# Substitutions in a nanobody against an ArsR/SmtB family transcription factor

The target is an ArsR/SmtB family transcription factor from an unclassified Streptomyces, possibly just one domain of it: MKVQVASVGAAEVDRAVAVLRAAADPTRYRLLCLLDGQELPVSALAGLLGAQVAAVSQHLARLRKLGLVRARREGTRVYYRTGPAGIRRLLEDAALLADACEEGGHDVDPASSGRYA

The starting binder is a 124-residue nanobody: QVQLVESGGGLVQTGDSLRLSCAASGRSISSDITGWFRQAPGKERELVAAIGFNVDNTYYADFAKGRFTISRDNAKNMLYLRMSSLKPEDTAVYYCAALGSGYYSGSGSALWYWGQGTQVTVSS

Predicted structure:
């Protein structure tokens, strides 16, 4: 049996992986983009994404559980914003890496990418 | 490659109206979430109004409600912001922006693409 001691190192890897998994969904990625620098109600997010409020709420709950977004209630409305300042940097780096890792990167037109093509 | 070019900014007086236009080229913005942001000196860029993937789905920031109207003409690949009852607090650079529905934008970013911005100055 591989010993996974409940040490600082193992817990830190698990938390980092959880953050990456939370962002590894097109809807959650777009939610984080929409919330960058903004505070928006769930209904607005759902409307902009063309998605059901319930589905968006579930995505936001996953993000909130990890502290990636914060919720604020005002009357009957719930507003969301990003939690940590590092979210923008994570998303930007993911986009830059996707461009840099263009291996004929399906449906990424190499002629349209300027940085690494 | 997507290019967004804003026009229609200028110097106006309190109470005036302006219509900003954004011409998109390089791809159709009909599949994008599109919007107008603004940035006043010393402030962070903020969302003014947005249209979702469907043109019937709009969002307005509280300061814009009742005064600003966003619209998108998918056939002309144009985004518009009609601003009325302008106030000095509306002074800012206004940016057209798009968030693509595709997996890649071709511009190296999966975040918002931005235009160059157009200055709106509202004098008292």
């Amino acid at each position: 049996m591989k010993v996974q001691v409940a040490s600082v190192g193992a817990a830190e890897v698990d938390r980092a992986v959880a953050v990456l998994r939370a962002a590894a969904d097109p809807t959650r990625y777009r939610l984080l983009c929409l919330l960058d620098g903004q505070e928006l109600p769930v209904s607005a997010l759902a409307g902009l994404l063309g998605a059901q409020v319930a589905a968006v709420s579930q995505h936001l709950a996953r993000l909130r559980k990890l502290g990636l977004v914060r919720a604020r209630r005002e009357g009957t409305r719930v507003y969301y914003r990003t939690g940590p300042a590092g979210i923008r940097r994570l998303l930007e780096d993911a986009a830059l890496l996707a461009d840099a890792c263009e291996e004929g990167g399906h449906d990424v037109d190499p002629a349209s990418s300027g940085r690494y093509a | 490659q997507v290019q967004l070019v804003e026009s229609g900014g200028g110097l106006v007086q309190t109470g005036d109206s302006l219509r900003l236009s954004c011409a998109a080229s390089g791809r159709s913005i009909s599949s994008d979430i599109t919007g107008w942001f603004r940035q006043a000196p010393g402030k962070e860029r903020e969302l003014v109004a947005a249209i979702g993937f469907n043109v019937d789905n709009t969002y307005y920031a509280d300061f814009a409600k009742g005064r600003f109207t966003i619209s998108r003409d998918n056939a002309k690949n144009m985004l518009y912001l009609r601003m009325s009852s302008l106030k000095p607090e509306d002074t800012a650079v206004y940016y057209c922006a798009a968030l693509g529905s595709g997996y890649y934008s071709g511009s190296g970013s999966a975040l918002w693409y931005w235009g160059q911005g157009t200055q709106v100055t509202v004098s008292s």

The site centers on a greasy patch formed by the target's helical Cys33, Leu34, Leu48 and Leu49 and by Leu40 in a loop, with polar and charged residues around it. All three of the binder's CDR loops reach this site, as does part of its framework. Numbering runs sequentially along each chain and follows no antibody scheme.

All structures and binding changes here are computed, not measured. Each candidate is built from the incumbent, the best design so far, and compared with it.

## 1. F53W and Y103H

Q: The binder's Phe53, in CDR2, rests on the target's Arg30 and Leu49, while Tyr103, in CDR3, has no steady contact. Would F53W with Y103H be expected to raise or lower binding?

A: Neither; it would likely leave binding unchanged, so the incumbent stays. The pose shifts, but Trp53 keeps the same partners and His103 only grazes the target's Arg30, which suggests little is added.

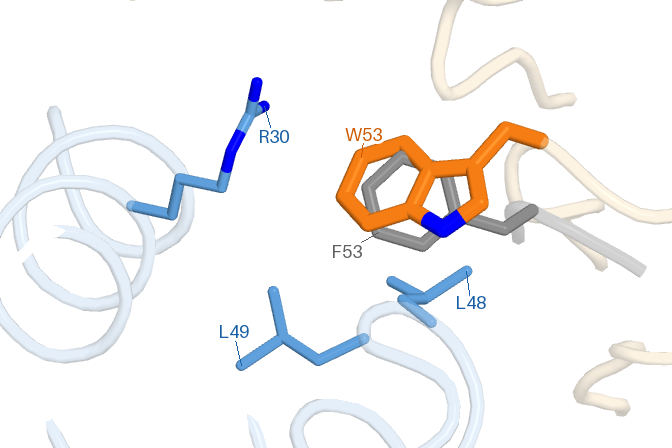
F53W beside the target's Arg30, Leu48 and Leu49, with the old side chain gray, the new one orange and target residues blue. Only one of the repeated predictions is pictured each time, with dashes for its possible hydrogen bonds; only those that persist from model to model count as bonds in the text.

## 2. Y103R

Q: How does Y103R alone, replacing that unengaged tyrosine, compare with the incumbent in predicted affinity?

A: It outperforms the incumbent and takes its place. Arg103 only brushes the target's Asp99 and Glu102, but a long, positively charged side chain plausibly benefits from lying near these acids.

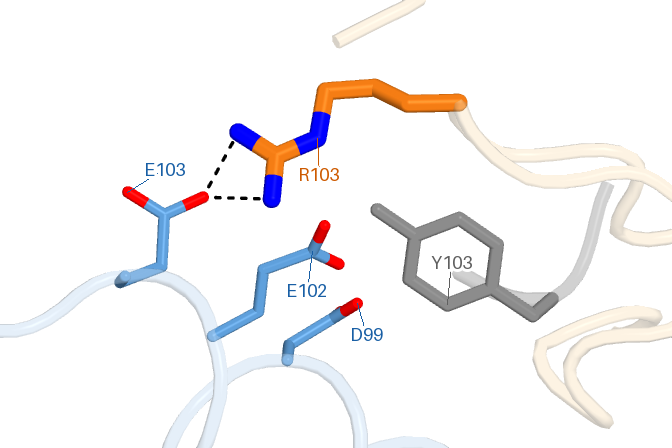
Y103R with the target's Asp99, Glu102 and Glu103, the old binder overlaid on the new pose.

## 3. I33W, Y59M and L99I

Q: The binder's Ile33 (CDR1) sits against the target's Leu34 and Leu48, Tyr59 (CDR2) against Leu40, Ala44 and Leu48, and Leu99 (CDR3) against Cys33 and Leu34. What happens with I33W, Y59M and L99I?

A: Predicted binding decreases sharply, and the set is dropped. Trp33 keeps only Leu48, Met59 keeps only Ala44, and Ile99 scarcely reaches Leu34. The pose moves, and a new salt bridge from the binder's Glu44 to the target's Arg81 does not compensate. All three remain hydrophobic, so shape is the likely problem, though no single substitution can be blamed.

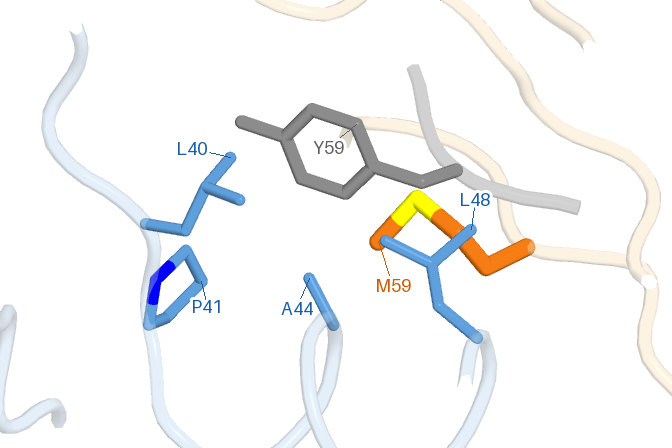
Y59M with the target's Leu40, Pro41, Ala44 and Leu48.

## 4. F53W and A110S

Q: The binder's Phe53 lies on the target's Arg30 and Leu49, with a backbone hydrogen bond to Leu48, and Ala110 (CDR3) lies on Tyr29. F53W with A110S: keep or toss?

A: Either, since predicted binding is unaffected; the incumbent stays. In a shifted pose, Trp53 holds Arg30 and Leu49 without the hydrogen bond, and Ser110 leaves Tyr29 to skim Asp36 and Arg88. Gains and losses elsewhere may roughly cancel.

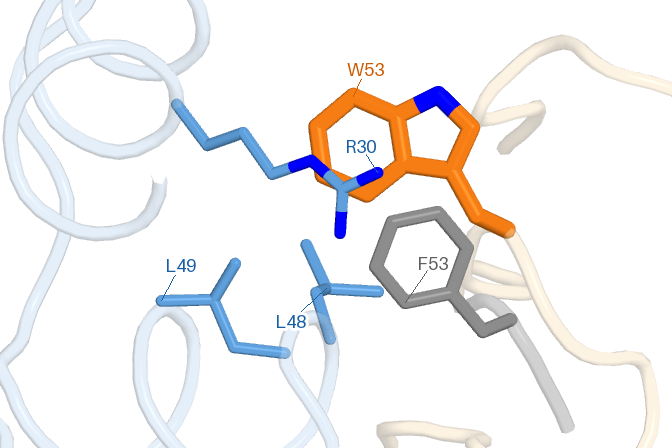
F53W with the target's Arg30, Leu48 and Leu49.

## 5. I33Y

Q: The binder's Ile33 nestles against the target's Leu34 and Leu48. Would I33Y be expected to raise or lower binding?

A: Lower it, most likely, so isoleucine stays. Tyr33 touches both leucines, but the pose shifts and the binder's Phe53 loses its contact with Arg30 and its hydrogen bond to Leu48. The ring probably needs more room than this spot offers, which would also fit Trp33 in candidate 3.

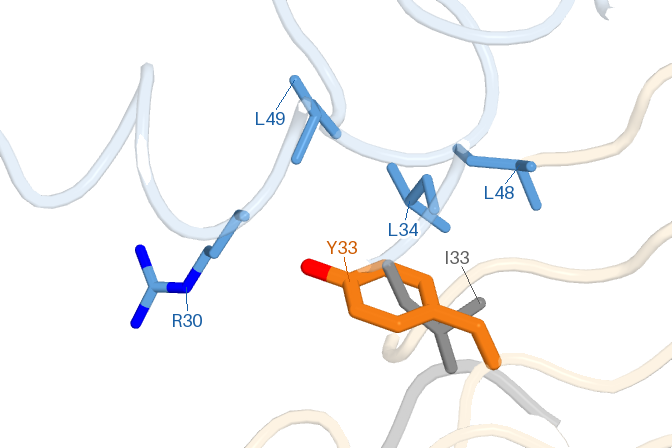
I33Y with the target's Arg30, Leu34, Leu48 and Leu49.

## 6. G102P, G106P and A110S

Q: In CDR3, Gly102 and Gly106 make no steady contact, and Ala110 touches the target's Tyr29. How does G102P with G106P and A110S compare in predicted affinity?

A: It outperforms the incumbent, and all three are carried forward. In a new pose, Pro102 settles against the target's Tyr29, Cys33, Leu91 and Glu92, while Pro106 grazes Arg88. Ser110 hydrogen-bonds to the backbone of Asp36 and leans on Gly37. The binder's framework also gains contacts, Phe37 with Leu40 and Arg45 with Gln38. The prolines may stiffen the loop while one covers a largely nonpolar surface, but the credit belongs to the set.

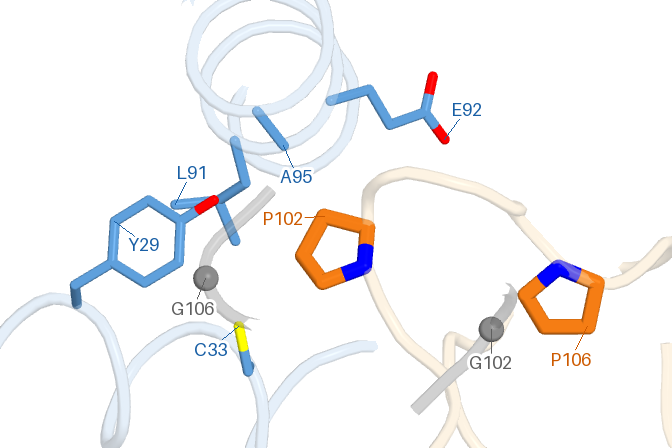
G102P and G106P with the target's Tyr29, Cys33, Leu91, Glu92 and Ala95, the old binder overlaid on the new pose.

## 7. V55P

Q: The binder's Val55, in CDR2, has no lasting contact with the target. What happens with V55P?

A: Predicted binding stays put, and valine is retained. Pro55 makes no lasting contact either, and the binder's Arg45 loses a backbone hydrogen bond to Gln38 at no evident cost. The position seems to lie outside the interface.

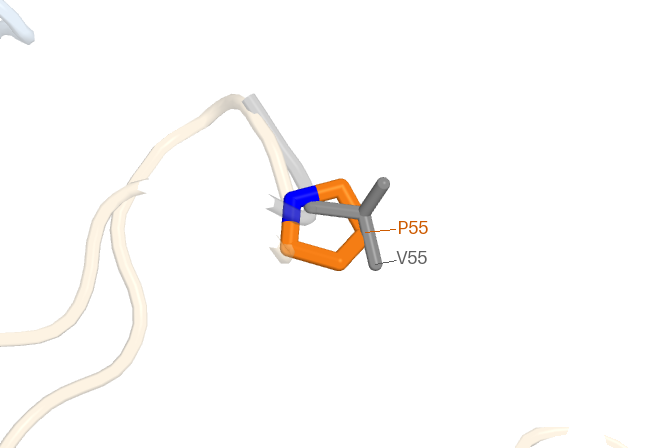
V55P, with no target residue near enough to be drawn.

## 8. Y59Q, P106Q and S110N

Q: The binder's Tyr59 rests on the target's Ser43 and Ala44, Pro106 grazes Arg88, and Ser110 engages Asp36 and Gly37. Y59Q with P106Q and S110N: keep or toss?

A: Toss; predicted binding worsens greatly. Gln59 touches Ala44, Gly47 and Leu48, Gln106 has no steady partner, and Asn110 bonds to Arg88 instead of Asp36. The binder's Phe37 also comes away from Gln38 and Leu40. A weaker hold on this target loop may explain the drop, though the three effects cannot be separated.

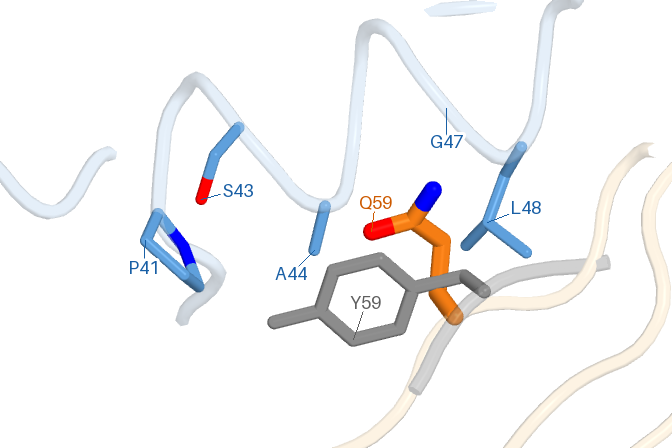
Y59Q with the target's Pro41, Ser43, Ala44, Gly47 and Leu48.

## 9. F53W and T58I

Q: The binder's Phe53 meets the target's Arg30 and Leu49 and bonds to the backbone of Leu48, while Thr58 (CDR2) has no steady contact. Would F53W with T58I be expected to raise or lower binding?

A: Raise it, most likely, and this becomes the incumbent. Trp53 lacks the backbone bond but spans Arg30, Leu34 and Leu49. Ile58 makes no steady contact, although its neighbor Tyr59 gains the target's Leu48. The larger ring may cover the leucines better, but candidates 1 and 4 carried F53W without benefit, so the gain may depend on Ile58 or the remodelled CDR3.

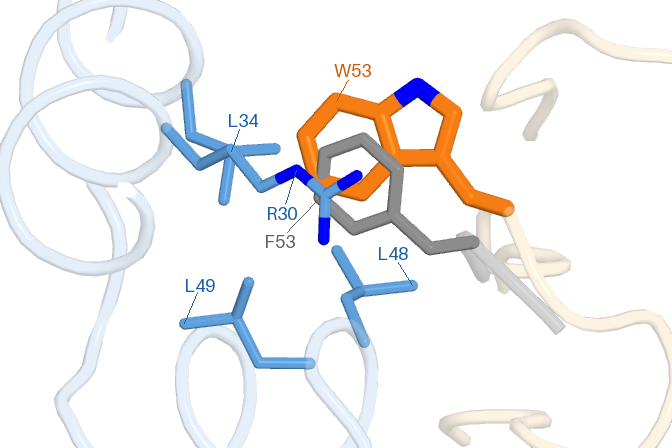
F53W with the target's Arg30, Leu34, Leu48 and Leu49.

## 10. G52L, R103N and S105H

Q: The binder's Gly52 skims the target's Leu48, Arg103 now lies on Ala95 and forms a salt bridge with Asp99, and Ser105 hydrogen-bonds to Glu92. How does G52L with R103N and S105H compare in predicted affinity?

A: It falls far short of the incumbent and is discarded. Leu52 presses on Leu48, which the binder's Ile33 and Ala50 no longer touch. Asn103 keeps Ala95 but has only a neutral hydrogen bond to Asp99, while His105 preserves the Glu92 bond. Crowding at Leu48 and the lost charge are both plausible causes.

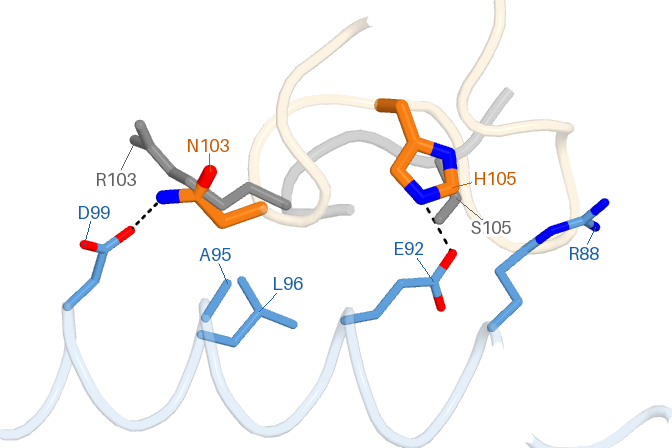
R103N and S105H with the target's Arg88, Glu92, Ala95, Leu96 and Asp99.

## 11. I33F, L99F and R103V

Q: The binder's Ile33 and Leu99 together cover the target's Cys33, Leu34 and Leu48, and Arg103 pairs with Asp99. What happens with I33F, L99F and R103V?

A: Predicted binding decreases steeply, so none is kept. Both phenylalanines retain the old partners, but Val103 has no steady contact and the binder's Pro102 lifts off Cys33 and Leu91. Extra bulk in the center, the missing salt bridge, or both could be responsible.

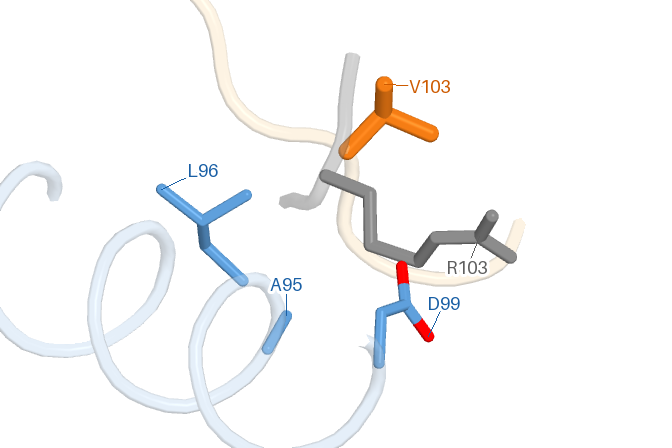
R103V with the target's Ala95, Leu96 and Asp99.

## 12. S28T, I33V and S109E

Q: The binder's Ser28 (CDR1) has no steady contact, Ile33 touches the target's Leu34 and Leu48, and Ser109 (CDR3) brushes Asp36, Gly37 and Arg88. S28T with I33V and S109E: keep or toss?

A: Either; predicted binding is about the same, and the incumbent stands. Thr28 stays unengaged, Val33 reaches both leucines, and Glu109 bonds to Arg88 through its backbone as the binder's Ser110 loses such a bond. Position 33 appears to accept a smaller branched side chain more readily than a ring.

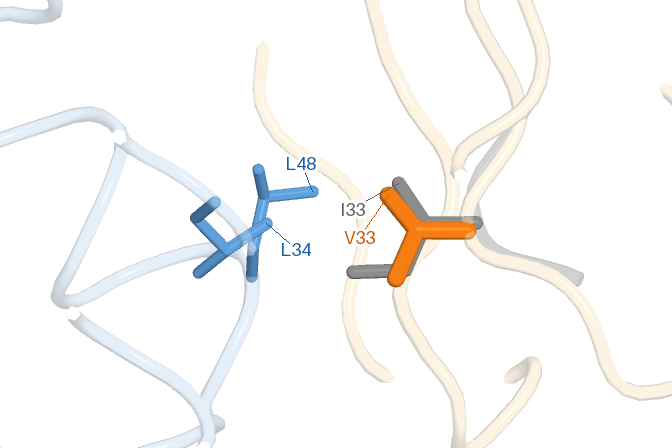
I33V with the target's Leu34 and Leu48.

## 13. G108I

Q: The backbone of the binder's Gly108, in CDR3, hydrogen-bonds to the target's Arg88. Would G108I be expected to raise or lower binding?

A: Neither; it would likely stay level, so glycine remains. Ile108 only grazes Arg88, and the binder's Ser110 loses its bond there too, while Trp112 gains contact with Gln38. These particular bonds to Arg88 seem dispensable.

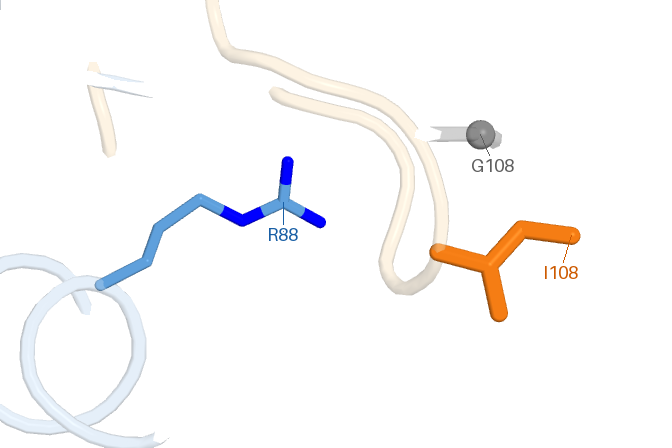
G108I with the target's Arg88, the old binder overlaid on the new pose.

## 14. W112R

Q: The binder's Trp112, in CDR3, hydrogen-bonds to the backbone of the target's Leu34. How does W112R compare in predicted affinity?

A: It falls far short and is rejected. Arg112 finds no steady partner, the pose shifts, and the binder's Phe37, Arg45 and Trp53 lose contacts with Leu40, Gln38 and Leu34, respectively. The rigid indole probably braces the surrounding interface as well as donating a bond, a job ill suited to a flexible, charged chain.

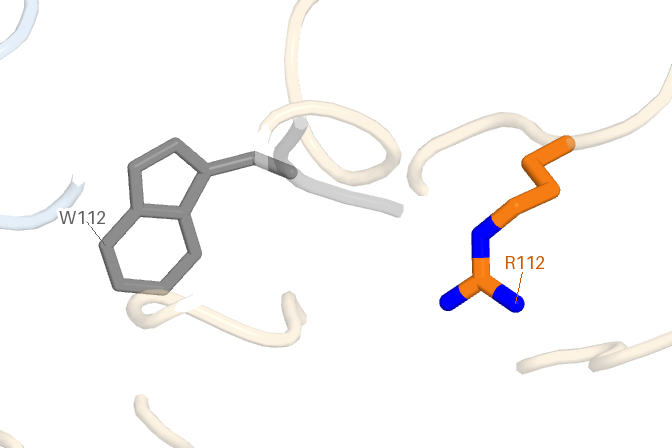
W112R, with the old binder overlaid on the new pose and no target residue near enough to be drawn.

## 15. S109N

Q: The binder's Ser109 lightly touches the target's Asp36, Gly37 and Arg88. What happens with S109N?

A: Predicted binding stays put, and serine is retained. Asn109 bonds to Arg88 through its backbone, as Glu109 did, which suggests that the side chain matters little among these polar options.

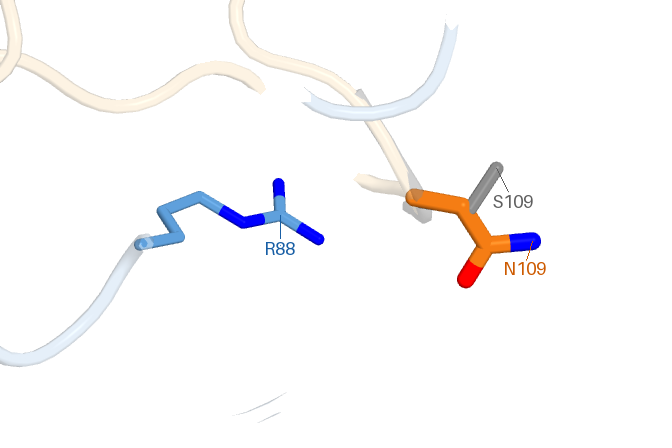
S109N with the target's Arg88.

## 16. I33V and P106E

Q: The binder's Ile33 lies on the target's Leu34 and Leu48, and the backbone of Pro106 now bonds to Arg88. I33V with P106E: keep or toss?

A: Either, as predicted binding holds steady; the incumbent stays. Val33 again meets both leucines, while Glu106 has no steady contact. The binder's Ser110 loses its bonds to Asp36 and Arg88, and Ser109 gains one to Arg88. Neither Pro106 nor those Ser110 bonds appear essential, so their loss alone is unlikely to explain candidate 8.

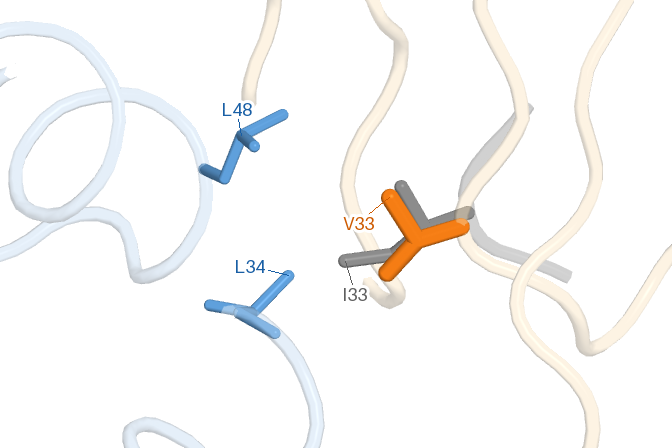
I33V with the target's Leu34 and Leu48.

## 17. N57G

Q: The binder's Asn57, in CDR2, skims the target from Gly47 to Gly50. Would N57G be expected to raise or lower binding?

A: Lower it, most likely, so asparagine stays. Gly57 grazes only Gly47, and the binder's Arg103 loses contact with Ala95. Such light contacts do not readily explain the drop; glycine may loosen CDR2.

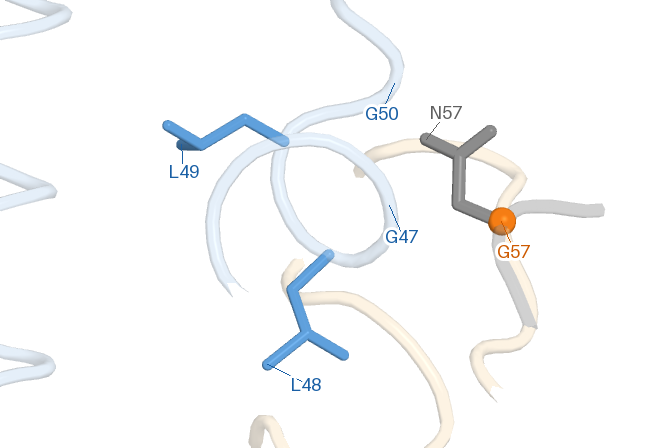
N57G with the target's Gly47, Leu48, Leu49 and Gly50.

## What the target wants

The best design is candidate 9, which carries F53W, T58I, G102P, Y103R, G106P and A110S. Its predicted binding is far better than the starting binder's, and its modelled interface is confident.

Its sequence is: QVQLVESGGGLVQTGDSLRLSCAASGRSISSDITGWFRQAPGKERELVAAIGWNVDNIYYADFAKGRFTISRDNAKNMLYLRMSSLKPEDTAVYYCAALGSPRYSPSGSSLWYWGQGTQVTVSS

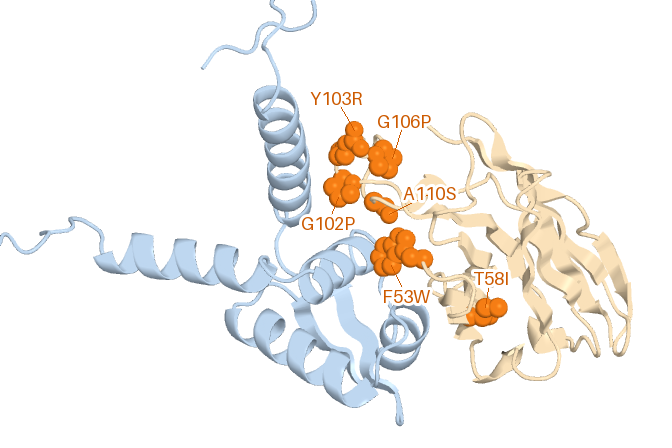
The whole final complex, with the target pale blue, the binder pale orange and side chains that differ from the start as orange spheres.

The predictions favor close-fitting hydrophobic cover for the target's Cys33, Leu34, Leu48 and Leu49: isoleucine or valine at binder position 33, leucine at 99 and an aromatic ring at 53. Tyr59 lies alongside, and both candidates that replace it fare much worse, though neither isolates it. The framework's Phe37 and Arg45 hold the target's loop around Gln38 and Leu40.

In CDR3, the clearest preferences are tryptophan at 112, bonding to the target's Leu34 backbone, and a positive charge at 103, facing its Asp99. Pro102 covers the surface by the target's Tyr29 and Leu91, although its benefit is seen only as part of a set. Binder positions 28, 55, 106, 108 and 109 look more tolerant.

The predictions argue against aromatic rings at 33, glycine at 57 and arginine at 112, and, less directly, against added bulk at 52 or 99 and a neutral side chain at 103.